Biochemist: The target is a bacterial Mor transcription activator domain-containing protein.

Target sequence: MSDVLVEFIREEIYQEGMRRGLDPKNALDTASVVEARIRQTFGGHEMYIHAMKKGARNQLIFADFSGNNHDQVCLKWGISRRTLQRIVADSYGAR

Starting nanobody, numbered sequentially: QVQLVESGGGSVQAGGSLRLSCAASGTTDGIIIMGWFRQAPGKEREGVAALATGSGSTYYADSVKGRFTVSLDNAKNTVYLQMNSLKPEDTALYYCAALFVIWDDGGVVAVLAYWGQGTQVTVSA

Computed backbone of the complex, before any changes:
């Protein structure tokens, strides 16, 4: 993927964050996280980006987890097995 | 959930024109970018053109600038790629793609990419 296309995507995510009322620093941080993830993973067919708000991201990760798909979930979300285990433990503990 | 369906591919002689269409259906409110990628045999998939649904800003690869135009019909949730002055090197499988973002008050929760099945464009010398 070209650097110019990645920068286009980054800028448009920033602008959409601003339209949604994020403060400029949060909008910039959001766009930078998405850019970094796109550069890391775009050679594949999935583009799942870490959520800026960990609680909401962790809920989505927990919903994807079936108990035996550790490697698939870790690859999809760009997290370690240890992080997945912590997310799973925290979700059960919150119940 | 978003489904993308491409149409408009085909065969044309060099110098000719084609218009590709990509209709988006399902939960489309989160789509912030729609665009076109292409892949020729033995080559990597490359970005061709993209359009931001909010701002109307566009991106074009250098190899297609001045020849291709991306546009959006918001009423139909359909993105188009007008391809003029086609060359044999434009021969490829063309994919529609959509970037969908889930937001909350604190920023981005998730970013998802949706892909169409692809439509073949063949340009003969």
């Amino acid at each position: 993927m070209s650097d110019v296309l990645v920068e286009f995507i980054r800028e448009e995510i920033y602008q959409e964050g601003m339209r949604r009322g994020l403060d400029p620093k949060n909008a910039l941080d959001t766009a930078s996280v998405v850019e970094a993830r796109i550069r890391q993973t775009f050679g594949g067919h999935e583009m799942y980006i870490h959520a800026m708000k960990k609680g909401a991201r962790n809920q989505l990760i927990f919903a994807d987890f079936s108990g035996n798909n550790h490697d698939q979930v870790c690859l999809k979300w760009g997290i370690s097995r240890r992080t997945l285990q912590r997310i799973v433990a925290d979700s059960y503990g919150a119940r | 959930q978003v489904q993308l369906v491409e149409s408009g591919g085909g065969s044309v002689q060099a110098g000719g024109s084609l218009r590709l269409s990509c209709a988006a259906s399902g939960t489309t409110d989160g789509i912030i970018i729609m665009g076109w990628f292409r892949q020729a045999p033995g080559k990597e998939r490359e970005g061709v053109a993209a359009l931001a649904t909010g701002s109307g800003s566009t991106y074009y690869a250098d190899s297609v600038k001045g020849r291709f135009t991306v546009s959006l019909d918001n009423a139909k949730n359909t993105v188009y790629l007008q391809m003029n002055s086609l060359k044999p090197e434009d021969t490829a499988l063309y994919y529609c793609a959509a970037l969908f973002v889930i937001w909350d008050d604190g920023g981005v929760v998730a970013v998802l990419a949706y892909w169409g099945q692809g439509t073949q464009v063949t340009v003969s010398a």

Structural biologist: All structures and outcomes here are computed predictions, untested by experiment.

Biochemist: Is W103N+A113V predicted to be the better binder?

Structural biologist: No, predicted worse, so the starting design remains the incumbent. In CDR3, Trp103 lies against target Ile13, Glu16, Gly17, Arg20 and Leu22, while the small, polar Asn holds no steady contact. Val113 reaches target Ile49, apparently too little compensation.

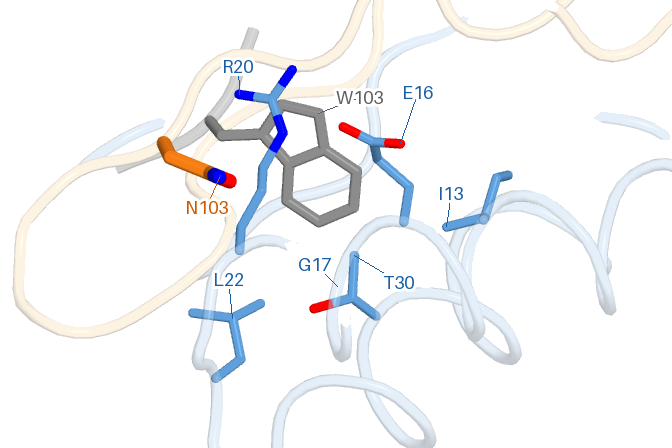
W103N near target Ile13, Glu16 and Arg20, with the old side chain gray, the new orange and target residues blue. Here and below, any dashes link polar atoms that lie close in one sampled model; the text follows the consensus of the predictions, so the two can differ.

Biochemist: Is binding impaired by I31S+G54F+A110D?

Structural biologist: No, predicted binding is enhanced, making this the incumbent. In CDR2, Gly54 only grazes the target, whereas Phe54 rests against target Glu12 and Glu16, plausibly covering their side-chain carbons. Ser31 in CDR1 and Asp110 in CDR3 make only glancing contact. The binder also shifts, so no single swap can take the credit.

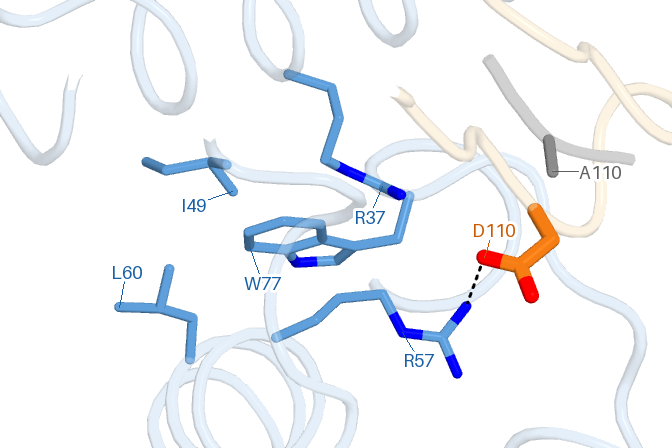
A110D, with target Arg37, Arg57 and Leu60.

Biochemist: Would I regret ordering V101F+A113F?

Structural biologist: No, it improves predicted binding, and both swaps carry forward. In CDR3, Val101 packs against target Ile13 alone, while Phe101 spans Ile9, Ile13 and Val34. Ala113 merely brushes the target, but Phe113 meets its Phe42. Larger rings probably bury these greasy helical surfaces better.

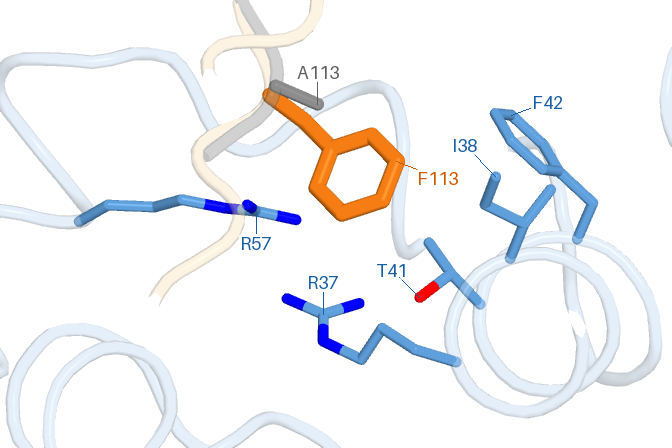
A113F, with target Ile38, Thr41 and Phe42, the old binder overlaid on the new pose.

Biochemist: Does F100L+D105S hurt or help?

Structural biologist: It is predicted to help, and becomes the incumbent. Local contacts don't explain why: binder position 100 has no steady partner either way, and 105 still only skims target Leu22. The pose shifts, though, and Phe113 gains target Ile38.

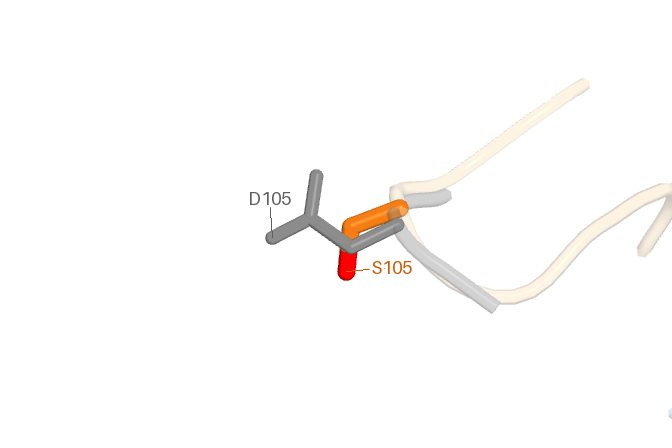
D105S, with no target residue close enough to draw.

Biochemist: Does S55Y+F101Y gain or lose affinity?

Structural biologist: It loses a great deal of predicted affinity. Tyr55 trades serine's hydrogen bond to target Glu12 for packing and a bond to the target's Gln15 backbone. Tyr101 bonds to target Glu16 but leaves Ile9 and Val34. Its hydroxyl may suit that nonpolar patch poorly, although either swap could be responsible.

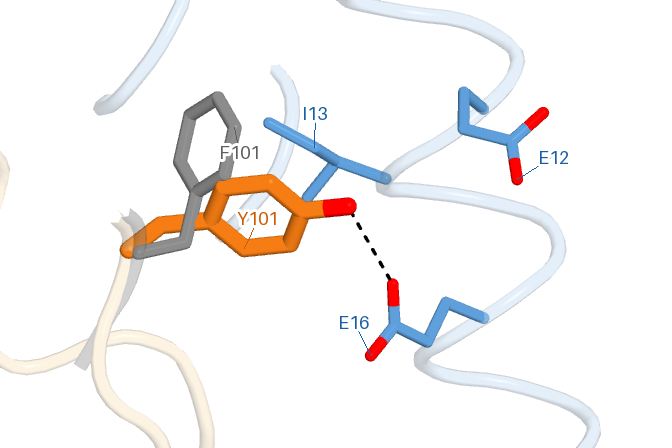
F101Y, with target Glu12, Ile13 and Glu16, the old binder overlaid on the new pose.

Biochemist: Is L99Q+G107Y likely to hurt the interaction?

Structural biologist: Yes, the prediction is that it hurts. Gln99, like leucine, makes only faint contact. Tyr107 reaches target Leu22 and hydrogen-bonds to Asn26, where glycine hardly touches. Elsewhere, however, binder Ser31 and Tyr59 lose their bonds to target Arg20 and Ser2, which may outweigh that gain.

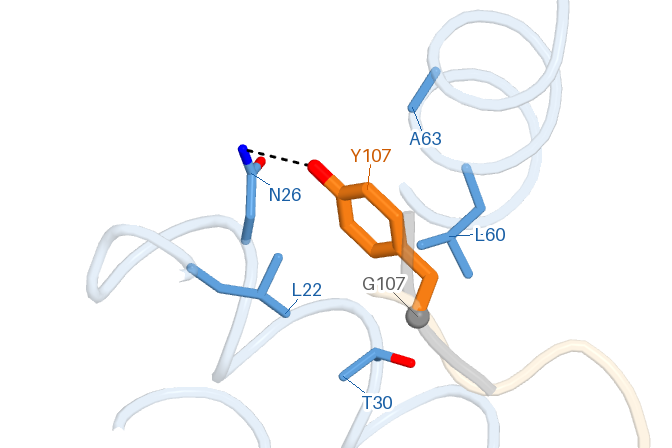
G107Y, with target Leu22, Asn26 and Thr30, the old binder overlaid on the new pose.

Biochemist: Is F54S+F101L+F113A predicted to beat the incumbent?

Structural biologist: No, predicted far worse. Ser54 gives up the packing on target Glu12 and Glu16, and Leu101 keeps only target Ile13. Ala113 abandons target Arg37, Ile38, Thr41 and Phe42, all covered by the incumbent's Phe113. The pose moves, and with three rings gone together, their shares can't be separated.

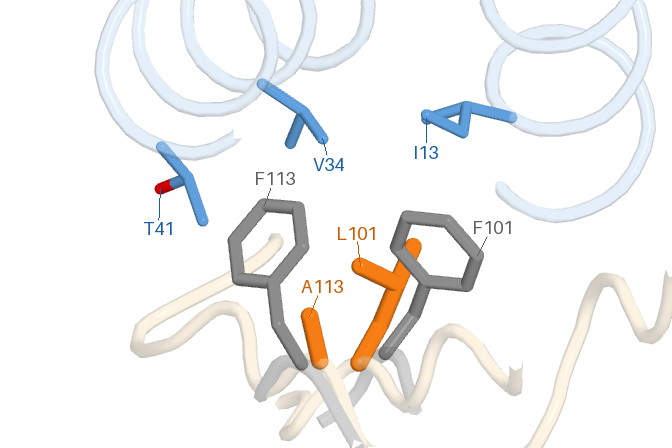
F113A and F101L, with target Ile13, Val34 and Thr41, the old binder overlaid on the new pose.

Biochemist: Does S31H+F101L+G106M impair binding?

Structural biologist: Yes, predicted binding is badly impaired. His31 bonds to target Glu16 in place of serine's partner, Arg20, and Met106 stays peripheral. Leu101 again loses target Ile9 and Val34, suggesting that hydrophobicity is not enough without the ring's reach.

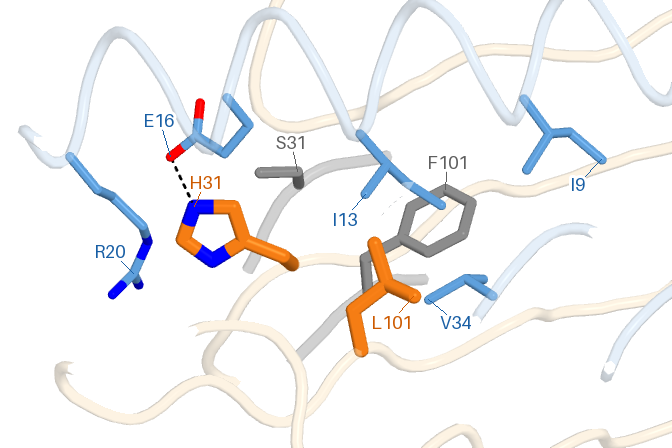
F101L and S31H, with target Ile9, Ile13, Glu16, Arg20 and Val34.

Biochemist: Is S31R+F113G an order I'd regret?

Structural biologist: Probably, as predicted binding gets worse. Arg31 replaces a hydrogen bond to target Arg20 with a nearby positive charge, which should repel it. Gly113 has no side chain to cover the patch around target Phe42, and the binder shifts.

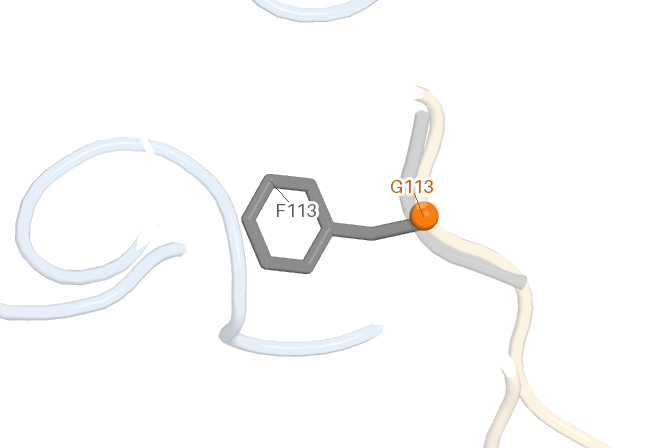
F113G, the old binder overlaid on the new pose, with no target residue close enough to draw.

Biochemist: Say whether L99S+F113N hurts or helps.

Structural biologist: It hurts greatly in the prediction. Ser99 loses only a light touch on target Ile9. Asn113 just grazes target Thr41, and a small amide seems a poor substitute for a ring there. As the pose shifts, binder Phe101 also slips off target Ile9.

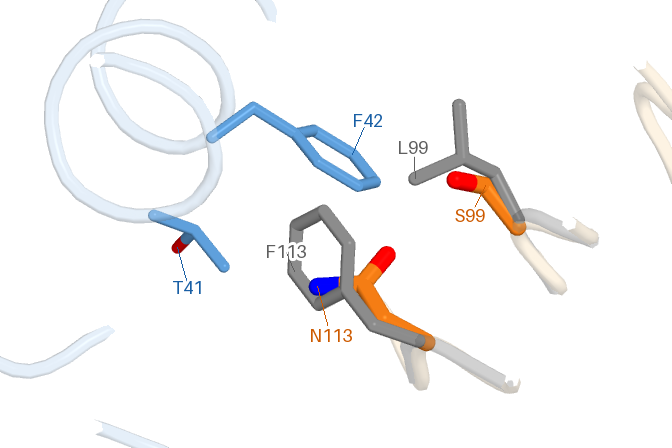
F113N and L99S, with target Thr41 and Phe42, the old binder overlaid on the new pose.

Biochemist: Does W103E+V109M gain affinity or lose it?

Structural biologist: Predicted affinity falls sharply. Glu103 keeps none of tryptophan's contacts, and Met109 lies on target Arg20, where valine lay on Asp71. The binder adopts a different pose altogether. As with Asn103, I infer that a smaller polar side chain cannot replace the broad indole.

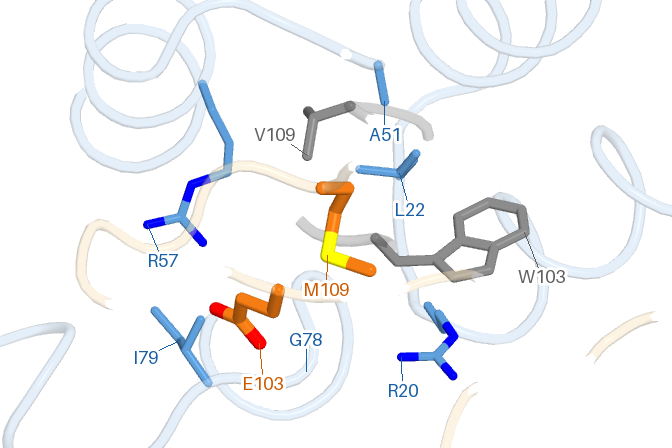
W103E and V109M, with target Arg20, Leu22 and Arg57, the old binder overlaid on the new pose.

Biochemist: Should I expect S31P+Y59F to weaken the interaction?

Structural biologist: Yes, it is expected to. In CDR2, Phe59 preserves the packing on target Val4, Leu5 and Phe8, but lacks the hydroxyl that bonds to Ser2. Pro31 likewise cannot keep the bond to target Arg20. Either loss could matter.

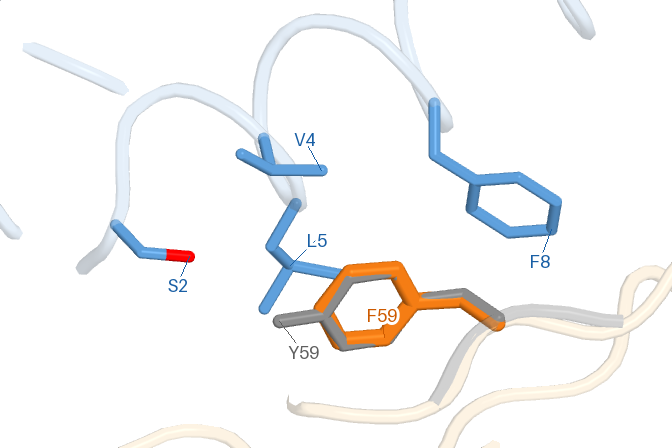
Y59F, with target Ser2, Val4, Leu5 and Phe8.

Biochemist: Is S55N+G107S+F113G predicted to bind better?

Structural biologist: No, predicted much worse. Asn55 retains the bond to target Glu12, and Ser107 remains marginal. The clearest loss is at 113, where glycine leaves the target uncovered. The pose shifts, and the binder's framework Trp115 also leaves target Phe42.

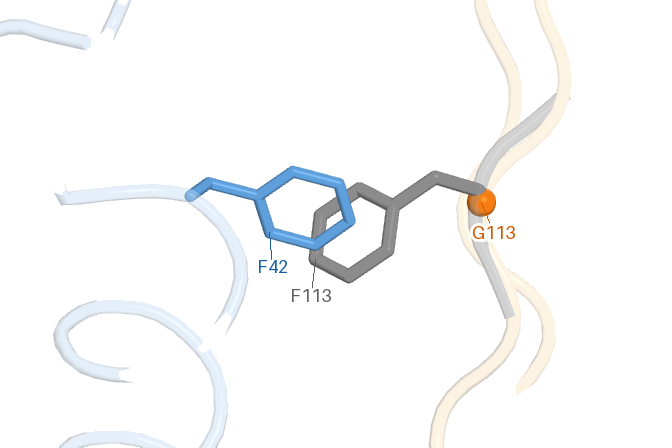
F113G, with target Phe42, the old binder overlaid on the new pose.

Biochemist: Is binding impaired by F54P+S57Y?

Structural biologist: Yes, severely, by the prediction. Pro54 only brushes target Glu16, losing the ring's packing. Tyr57 lies against target Phe8 and Glu12 but forfeits serine's hydrogen bond to that glutamate. A small donor probably fits there better than extra bulk.

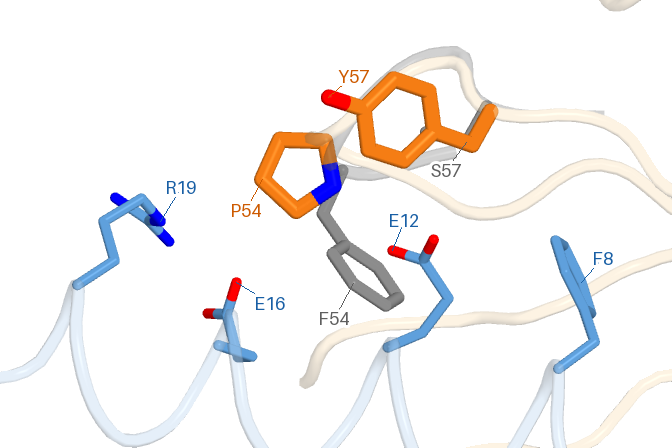
S57Y and F54P, with target Phe8, Glu12 and Glu16, the old binder overlaid on the new pose.

Biochemist: Would I regret F101V+D110A?

Structural biologist: Probably, since predicted binding worsens. Both swaps restore starting residues. Val101 holds target Ile13 and Val34 but falls short of Ile9, while position 110 has only fleeting contacts either way. The pose shifts, and binder Val108 loses its backbone hydrogen bond to target Thr30.

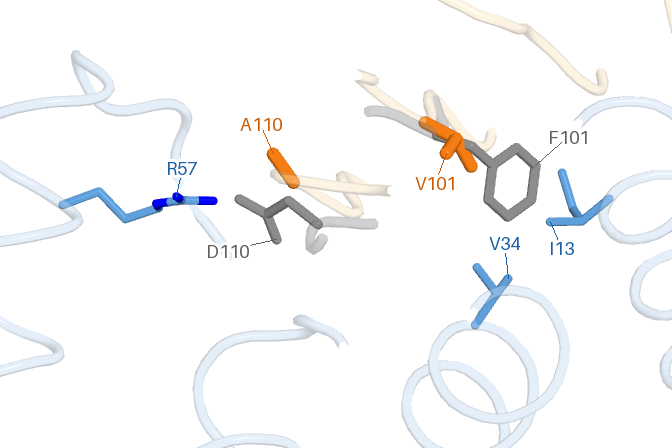
F101V and D110A, with target Ile13, Val34 and Arg57, the old binder overlaid on the new pose.

Biochemist: Does S31N+V111N help or hurt?

Structural biologist: It is predicted to hurt a lot. Asn31 loses the bond to target Arg20. Asn111 hydrogen-bonds to target Arg37, which valine packs against, but nearby Phe113 loses target Arg37, Ile38 and Thr41. The new bond may come at the expense of that packing.

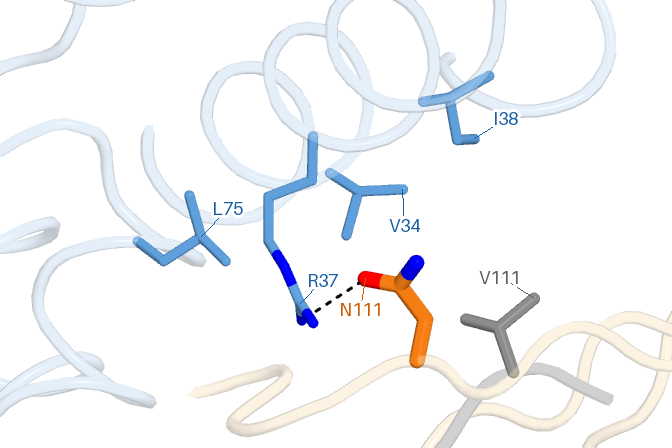
V111N, with target Val34, Arg37 and Ile38.

Biochemist: Does F54E+F113A gain or lose affinity?

Structural biologist: It loses predicted affinity. Glu54 still touches target Glu16, but now brings like charges together. Ala113 retains only target Phe42 from the ring's patch, and binder Ser31 loses its bond to target Arg20.

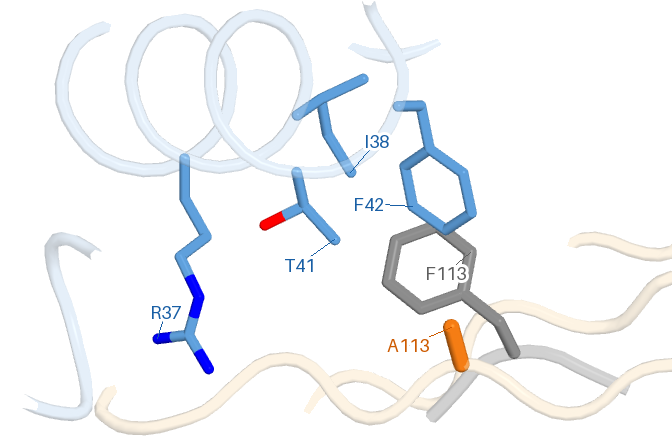
F113A, with target Arg37, Ile38, Thr41 and Phe42.

Biochemist: Which design comes out best overall?

Structural biologist: The incumbent from step four, carrying I31S+G54F+F100L+V101F+D105S+A110D+A113F. It is predicted to bind far better than the start, with a confidently modelled interface.

Final sequence: QVQLVESGGGSVQAGGSLRLSCAASGTTDGSIIMGWFRQAPGKEREGVAALATFSGSTYYADSVKGRFTVSLDNAKNTVYLQMNSLKPEDTALYYCAALLFIWDSGGVVDVLFYWGQGTQVTVSA

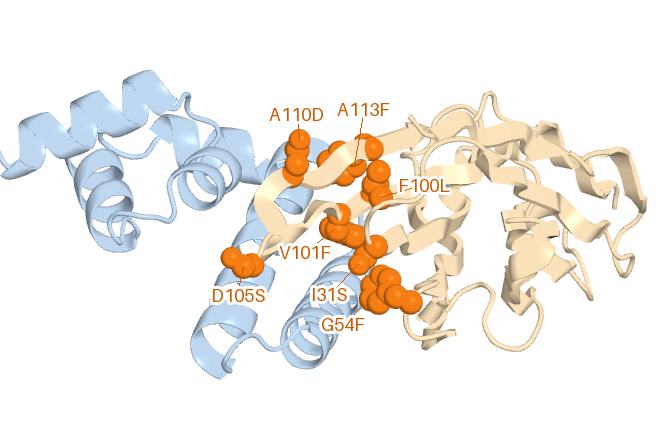
The final complex, target pale blue and binder pale orange, with side chains that differ from the start as orange spheres.

Biochemist: What does this target want from a binder?

Structural biologist: The predictions favor large aromatic side chains against its helices. In CDR3, that means Phe101 across target Ile9, Ile13 and Val34, Trp103 over the target's Ile13 to Arg20 stretch, and Phe113 on target Arg37, Ile38, Thr41 and Phe42, with nonpolar Val111 alongside. In CDR2, Phe54 covers target Glu12 and Glu16, while Tyr59 packs on target Val4, Leu5 and Phe8 and bonds to Ser2.

Around those rings, they favor small hydrogen-bonding residues: binder Ser55 and Ser57 for target Glu12, and Ser31 for target Arg20. They disfavor shrinking the rings, adding polarity at binder positions 101, 111 or 113, and placing like charges beside target Glu16 or Arg20. Because the swaps always come in groups, each preference for a single position remains an inference.